# Designing a nanobody against a Paenisporosarcina monooxygenase

The target is an antibiotic biosynthesis monooxygenase from Paenisporosarcina. The binding site spans two helical stretches, a loop and the adjoining β-strands. All structures and outcomes here are predictions from modeled complexes, not measurements.

Target sequence: MIIIHAKFQLQADQEQAFLEEIRQLITGSRAESANFSYDLMKDTENEYVYTMVEVWADLAGVESHNKSDHYISFVGKAPQYLARPLDVKVYESKEI

Starting nanobody: QVQLQESGGGLVQAGGSLRLSCAASGRIPRIVSMGWYRQAPGKERELVATIIRGGMIFYADSVRGRFTIARDNAKNTVYLQMNSLNPEDTAVYYCNAEIFDSRRGSSYDYWGQGTQVTVSS

This is the structural model for those sequences.
Amino acid sequence: MIIIHAKFQLQADQEQAFLEEIRQLITGSRAESANFSYDLMKDTENEYVYTMVEVWADLAGVESHNKSDHYISFVGKAPQYLARPLDVKVYESKEI
Amino acid sequence: QVQLQESGGGLVQAGGSLRLSCAASGRIPRIVSMGWYRQAPGKERELVATIIRGGMIFYADSVRGRFTIARDNAKNTVYLQMNSLNPEDTAVYYCNAEIFDSRRGSSYDYWGQGTQVTVSS
């Protein structure tokens, strides 16, 4: 399994627009056959900070997701919401 | 091991252009991100531009509209086209890459040695 943490640090005045736009990304991502989960988490201690927690079957599933229409559409818009570059960490894991 | 090699730095007059390149070599199973940082004398290293995961691009405000980042995935190379240069762009420019290493089960940051860009008034 591949786990991804994608951390969004938003501009304060862009939070609502980000939350509206990301709904389509979440819906499309959860429909992908290789996706096990795709959940947006709000940071309770740092305002305007969100992390997408993603679980994928394998790296091929992640590659397919990165080329999907819903991901490409979001990627083209996302930089306007960010105060900092997207922070992405990738882990290979097994459920025990 | 992964190595990052910058090239394309140099001396240029204000208003001029330079194109930096950074090639990643060695064992490179998957690149998560590539980008450019810079450090002027007496200042902290600062972000210039990044391209991450599927093509998301971020620019620092100070370079937006003047600099363009691009990536050639076939060559594991990132480029920075720098237009309308001014003396405040004078710095050492560092290539950065985050690369997933399946042997370690996670992603790690790698840095180049840097290339000097000097913009004369």

Numbering is sequential along each chain, without an antibody scheme. The nanobody's CDR1 lies against target L59, E63, V88 and V90. CDR2 covers target residues from H65 to V88, and CDR3 runs along the strand ending at target E92.

Substitutions are always in the nanobody. Each mutant is made from, and compared with, the parent sequence: the best design up to that point.

## 1. V32P/I57S

V32P/I57S is expected to reduce affinity sharply. In the parent, V32 of CDR1 rests against target V88 and V90, while I57 of CDR2 only grazes target P79. The mutant cannot be placed reliably, so its contacts are unknown, though proline may distort the backbone. The parent sequence stays.

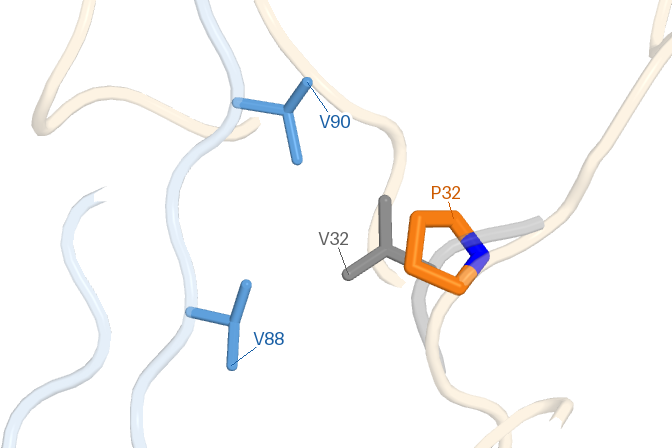
V32P overlaid on the parent's pose near V88 and V90, with the old side chain gray, the new one orange and target residues blue. Only one of the repeated predictions is pictured each time, with dashes for its possible hydrogen bonds; only those that persist from model to model count as bonds in the text.

## 2. G55Y/F58V

With G55Y/F58V in CDR2, computed binding drops steeply. G55 skims target V75, and the F58 ring covers the target loop from L82 to P85. No dependable complex emerges. Valine may be too small to cover that loop, or tyrosine too bulky to replace glycine. Neither is kept.

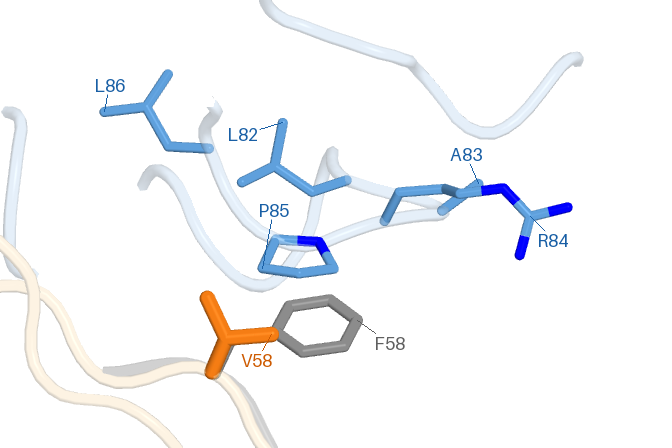
F58V overlaid on the parent's pose beside target L82 to L86.

## 3. R30F/S106G

R30F/S106G is predicted to improve binding. In CDR1, R30 touches target L59 and forms a salt bridge with E63. F30 gives up the bridge but contacts target L59, V62 and E63, while G106 in CDR3 loses serine's contact with target Y91. Added nonpolar packing plausibly outweighs these losses, though the substitutions are not tested separately. This mutant becomes the parent sequence.

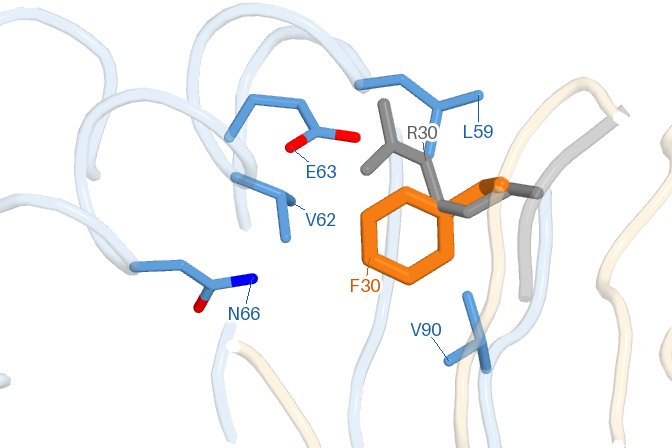
R30F near target L59, V62 and E63.

## 4. V32W/M56A

V32W/M56A is expected to be a much weaker binder. W32 adds target V62 and V90 to valine's V88 contact. In CDR2, M56 spans target F74, V75, A78, P79 and L86, whereas alanine reaches only V75 and P79. Nanobody F30 and R53 also lose contacts. An underfilled hydrophobic patch and crowding by tryptophan are both possible causes. The parent stands.

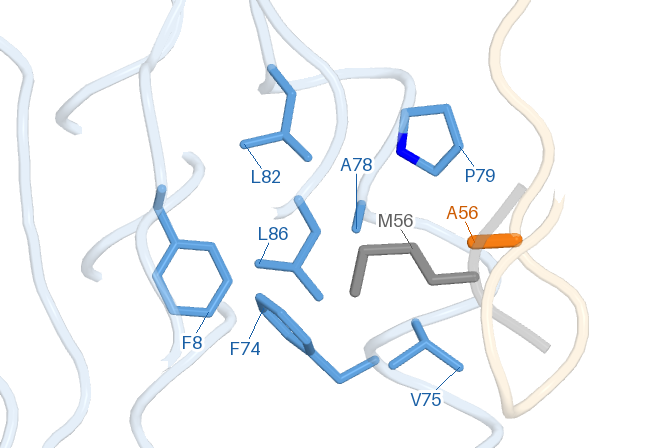
M56A amid target F74, V75, A78, P79 and L86.

## 5. F30E/F58L

F30E/F58L is predicted to impair binding severely, and its placement is uncertain. It removes one ring from target L59, V62 and E63, and another from the target's L82–P85 loop. Glutamate would also bring negative charge near target E63. Both substitutions are dropped.

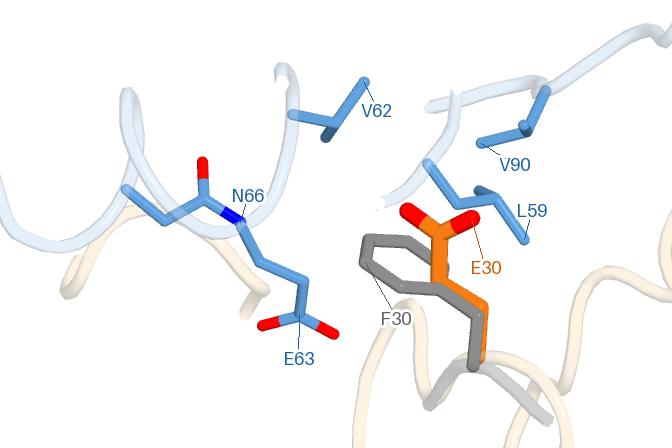
F30E overlaid on the parent's pose near target L59, V62 and E63.

## 6. I52F/E98Y

Computed binding goes far down with I52F/E98Y. In CDR2, F52 touches target L86 and V88, as isoleucine does. In CDR3, Y98 is as marginal against target V88 and K89 as glutamate, and lacks its charge. Elsewhere, F30 loses target V62, and R53 loses target I4 and its salt bridge to E54, hinting that added bulk shifts the fit. The parent is retained.

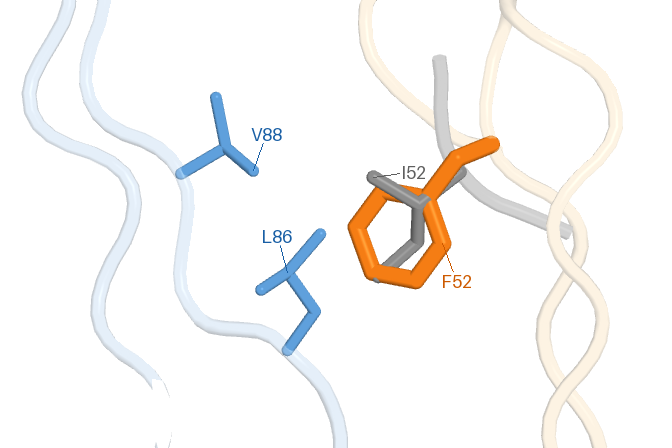
I52F against target L86 and V88.

## 7. V32L/F58L

V32L/F58L is expected to reduce affinity greatly. L32 touches target V90 in place of V88. L58 keeps target P85 and gains P79 but releases L82, A83 and R84. Framework L47 also leaves target P85, and R53 loses a backbone hydrogen bond to target Y71. Hydrophobicity alone seems insufficient without the matching shape. Neither is adopted.

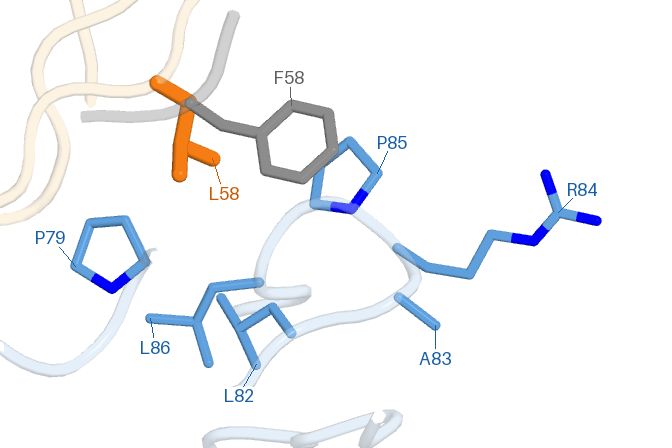
F58L beside target P79 and L82 to L86.

## 8. F30N/S102Y

F30N/S102Y is expected to be a weaker binder. The small, polar N30 loses target V62 and only brushes L59 and E63. In CDR3, Y102 gives up serine's hydrogen bond to target E92 but lies against both E92 and L59. That new packing apparently fails to cover the losses, and the parent stays.

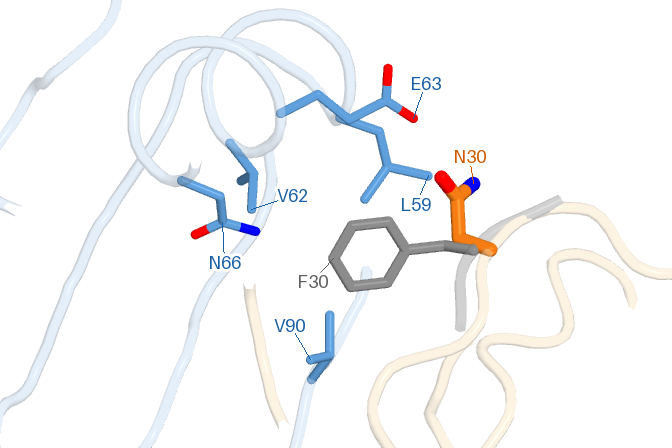
F30N near target L59, V62 and E63.

## 9. M56W/S107V

M56W/S107V is predicted to impair binding. Compared with methionine, W56 loses target P79 but gains F8, L82 and a hydrogen bond to Y71. In CDR3, V107 packs against target V90, which serine only grazes. These richer contacts do not explain the decline, although the rigid indole may fit with strain. Both are discarded.

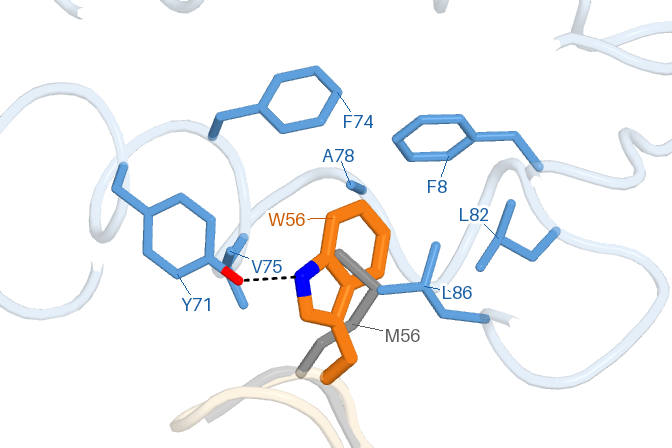
M56W among target F8, Y71, F74, L82 and L86.

## 10. F30V/I57F

For F30V/I57F, computed binding falls heavily. V30 retains only a faint contact with target L59, and F57 remains as peripheral to target P79 as isoleucine. R53 gains a salt bridge to target E63 but loses I4, E54 and N66. Valine is probably too short to replace the ring at position 30. The parent remains.

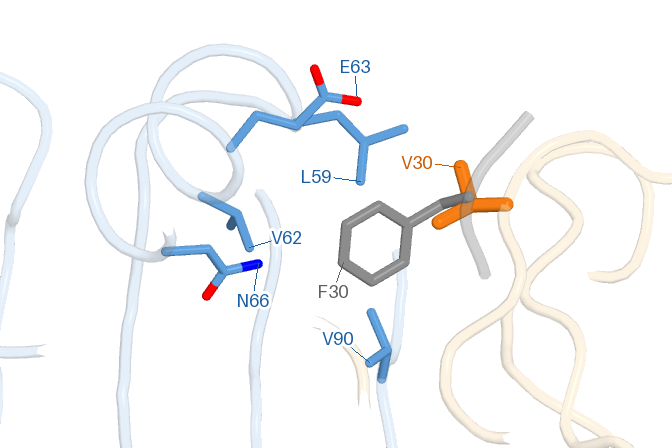
F30V near target L59, V62 and E63.

## 11. I52W/S102E

I52W/S102E is expected to be a far weaker binder. W52 adds target P85 to L86 and V88, while E102 loses serine's hydrogen bond and hardly meets the like-charged target E92. F30 loses target V62, and R53 trades target I4 and E54 for E63. Bulk at 52 or repulsion at 102 could be responsible. Neither carries forward.

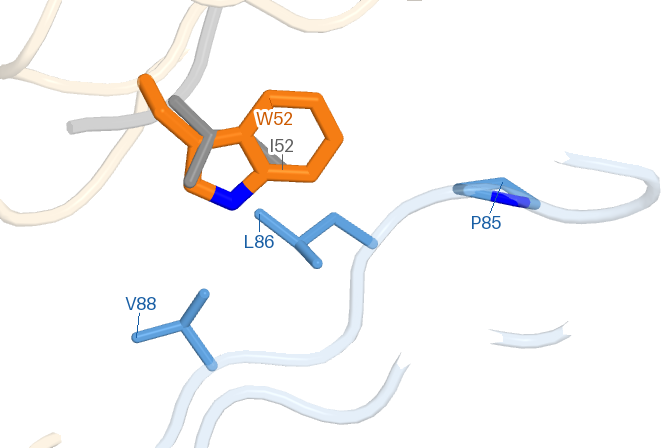
I52W against target P85, L86 and V88.

## 12. T50D/G54M

The CDR2 pair T50D/G54M is expected to reduce affinity. T50 and G54 lightly touch target P85 and N66, respectively, and neither replacement holds a contact. Such small losses explain little, so the cost may lie in the nanobody's own conformation. The parent is unchanged.

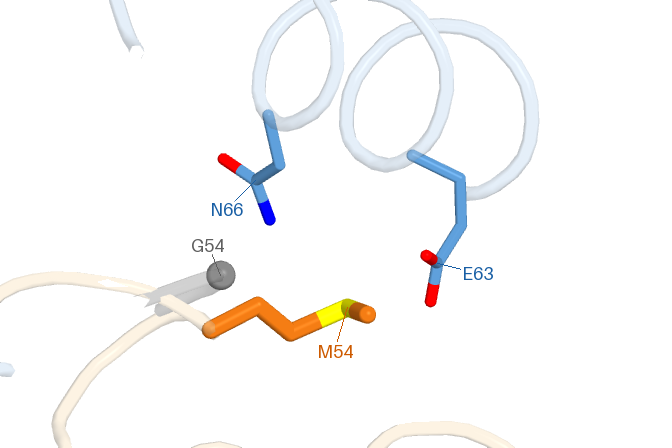
G54M near target E63 and N66.

## 13. P29E

Computed binding goes up with P29E in CDR1. Proline makes no lasting contact, and glutamate merely brushes target E63, a like charge. The contacts do not account for the gain, though removing proline may let the loop settle more favorably. This mutant is the new parent sequence.

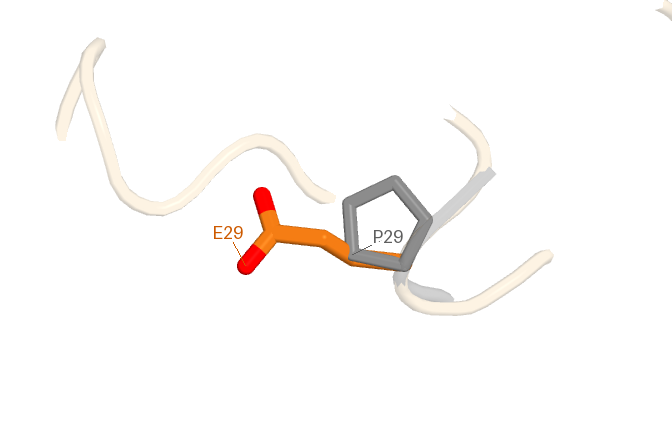
P29E, with no target residue close enough to be drawn.

## 14. V32I/T50N

V32I/T50N is predicted to impair binding. I32 meets target V88 and V90 just as valine does, and N50 keeps threonine's slight contact with target P85. With the same partners on both sides, the cause is unclear. The parent keeps V32 and T50.

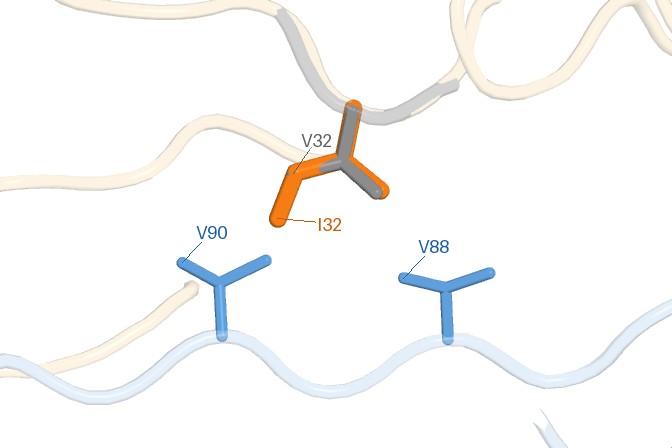
V32I against target V88 and V90.

## 15. M56L

M56L leaves computed binding essentially unchanged. Leucine keeps methionine's contacts with target V75, A78 and L86 and loses P79. A similarly sized aliphatic side chain seems to serve this hydrophobic patch about as well. Without a gain, M56 stays.

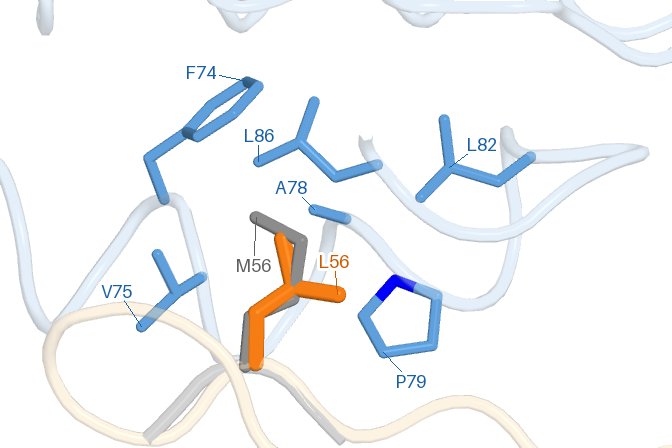
M56L amid target V75, A78, P79 and L86.

## 16. I52T/I57L

I52T/I57L is expected to enhance affinity. The smaller T52 preserves isoleucine's contact with target L86, and L57 grazes target L82 as well as P79. M56 gains target L82, F30 loses target V62, and R53 exchanges target I4 and E54 for packing and a salt bridge with E63.

CDR2 may sit more comfortably, but neither substitution can be credited alone. The R53 switch also occurs in mutants 10 and 11, so it is not sufficient. This mutant becomes the parent sequence.

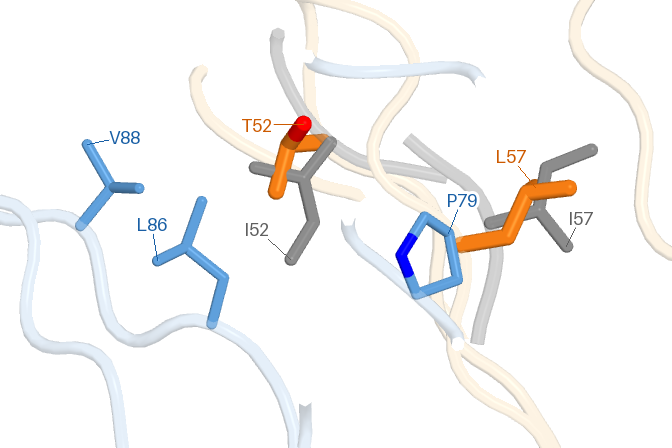
I52T and I57L near target P79, L86 and V88.

## 17. F58R/G106D

F58R/G106D is predicted to impair binding drastically, with no trustworthy placement on the target. Arginine replaces the ring covering target L82 to P85 and could repel target R84. Aspartate puts a charge where glycine skims target V90 and Y91. Either could be costly, and the parent stands.

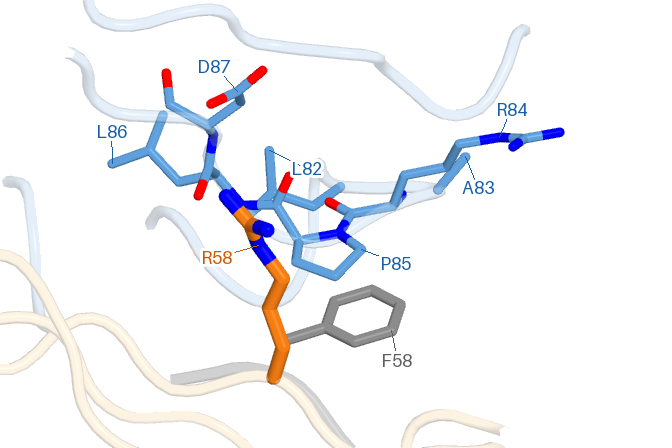
F58R overlaid on the parent's pose beside target L82 to D87.

## 18. R53Y

With R53Y in CDR2, computed binding goes down. Tyrosine still lies against target E63 but cannot form arginine's salt bridge, and F30 loses its own contact with that glutamate. This single substitution suggests that positive charge is useful here. R53 is kept.

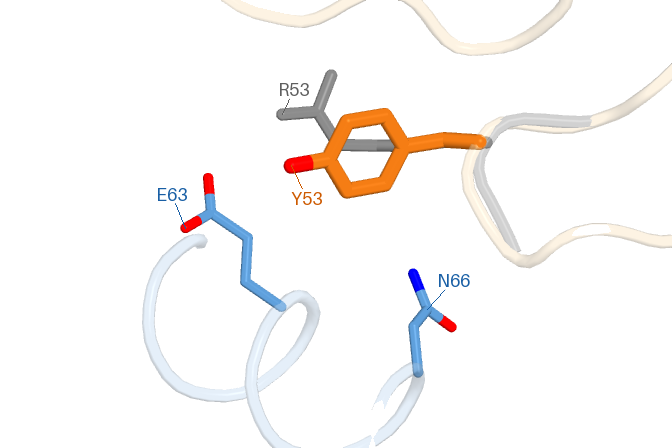
R53Y near target E63 and N66.

## 19. M56L

On the current parent sequence, M56L is expected to leave affinity about the same. Leucine holds target V75, A78 and L86 while giving up methionine's contacts with F74, P79 and L82. The three retained partners may be the core of the patch. M56 remains.

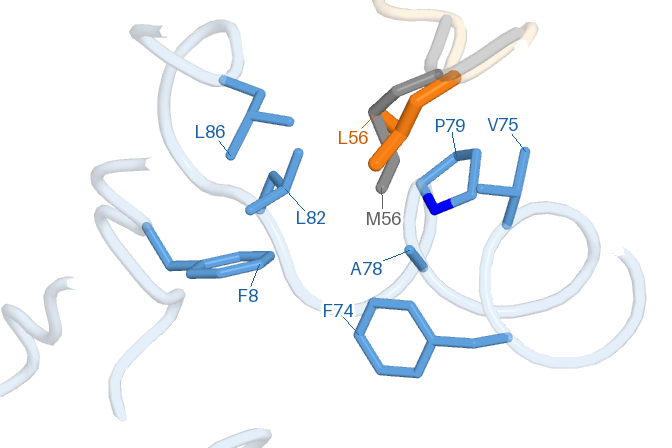
M56L among target F74, V75, A78, P79, L82 and L86.

## The resulting nanobody

The best design is mutant 16, which carries P29E/R30F/I52T/I57L/S106G relative to the start. It is expected to be a much stronger binder than the starting nanobody, and its interface is modeled with confidence.

Final sequence: QVQLQESGGGLVQAGGSLRLSCAASGRIEFIVSMGWYRQAPGKERELVATITRGGMLFYADSVRGRFTIARDNAKNTVYLQMNSLNPEDTAVYYCNAEIFDSRRGGSYDYWGQGTQVTVSS

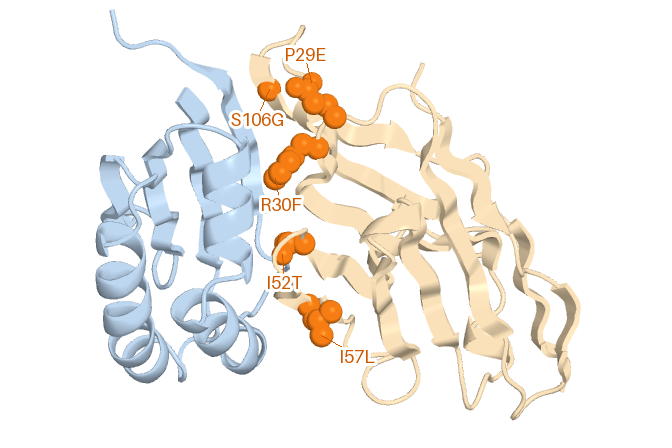
The final complex, with the target pale blue, the nanobody pale orange and side chains that differ from the start as orange spheres.

## What this target wants

The predictions favor hydrophobic side chains of well-matched size, although paired substitutions leave many individual preferences tentative. They favor phenylalanine at nanobody position 30, against target L59, and at 58, over the target's L82–P85 loop. Position 32 suits valine against target V88 and V90. Position 56 takes methionine or leucine against target V75, A78 and L86. A compact threonine at 52, together with leucine at 57, is also favored, as is glutamate at 29, for reasons the contacts leave open.

Among polar contacts, the predictions favor R53 pairing with target E63. The final model also has E98 bridging to target K89, and G105 and S107 hydrogen-bonding to the backbone of target E92 and V90. F100 lies across target L59 and V90 to E92, and framework L47 meets target P85, though neither position is varied.

The predictions argue against smaller or charged replacements for the rings at 30 and 58, proline or larger residues at 32, aromatics at 52, alanine or tryptophan at 56, and losing the charge at 53. On this surface, extra contacts alone do not ensure better computed binding.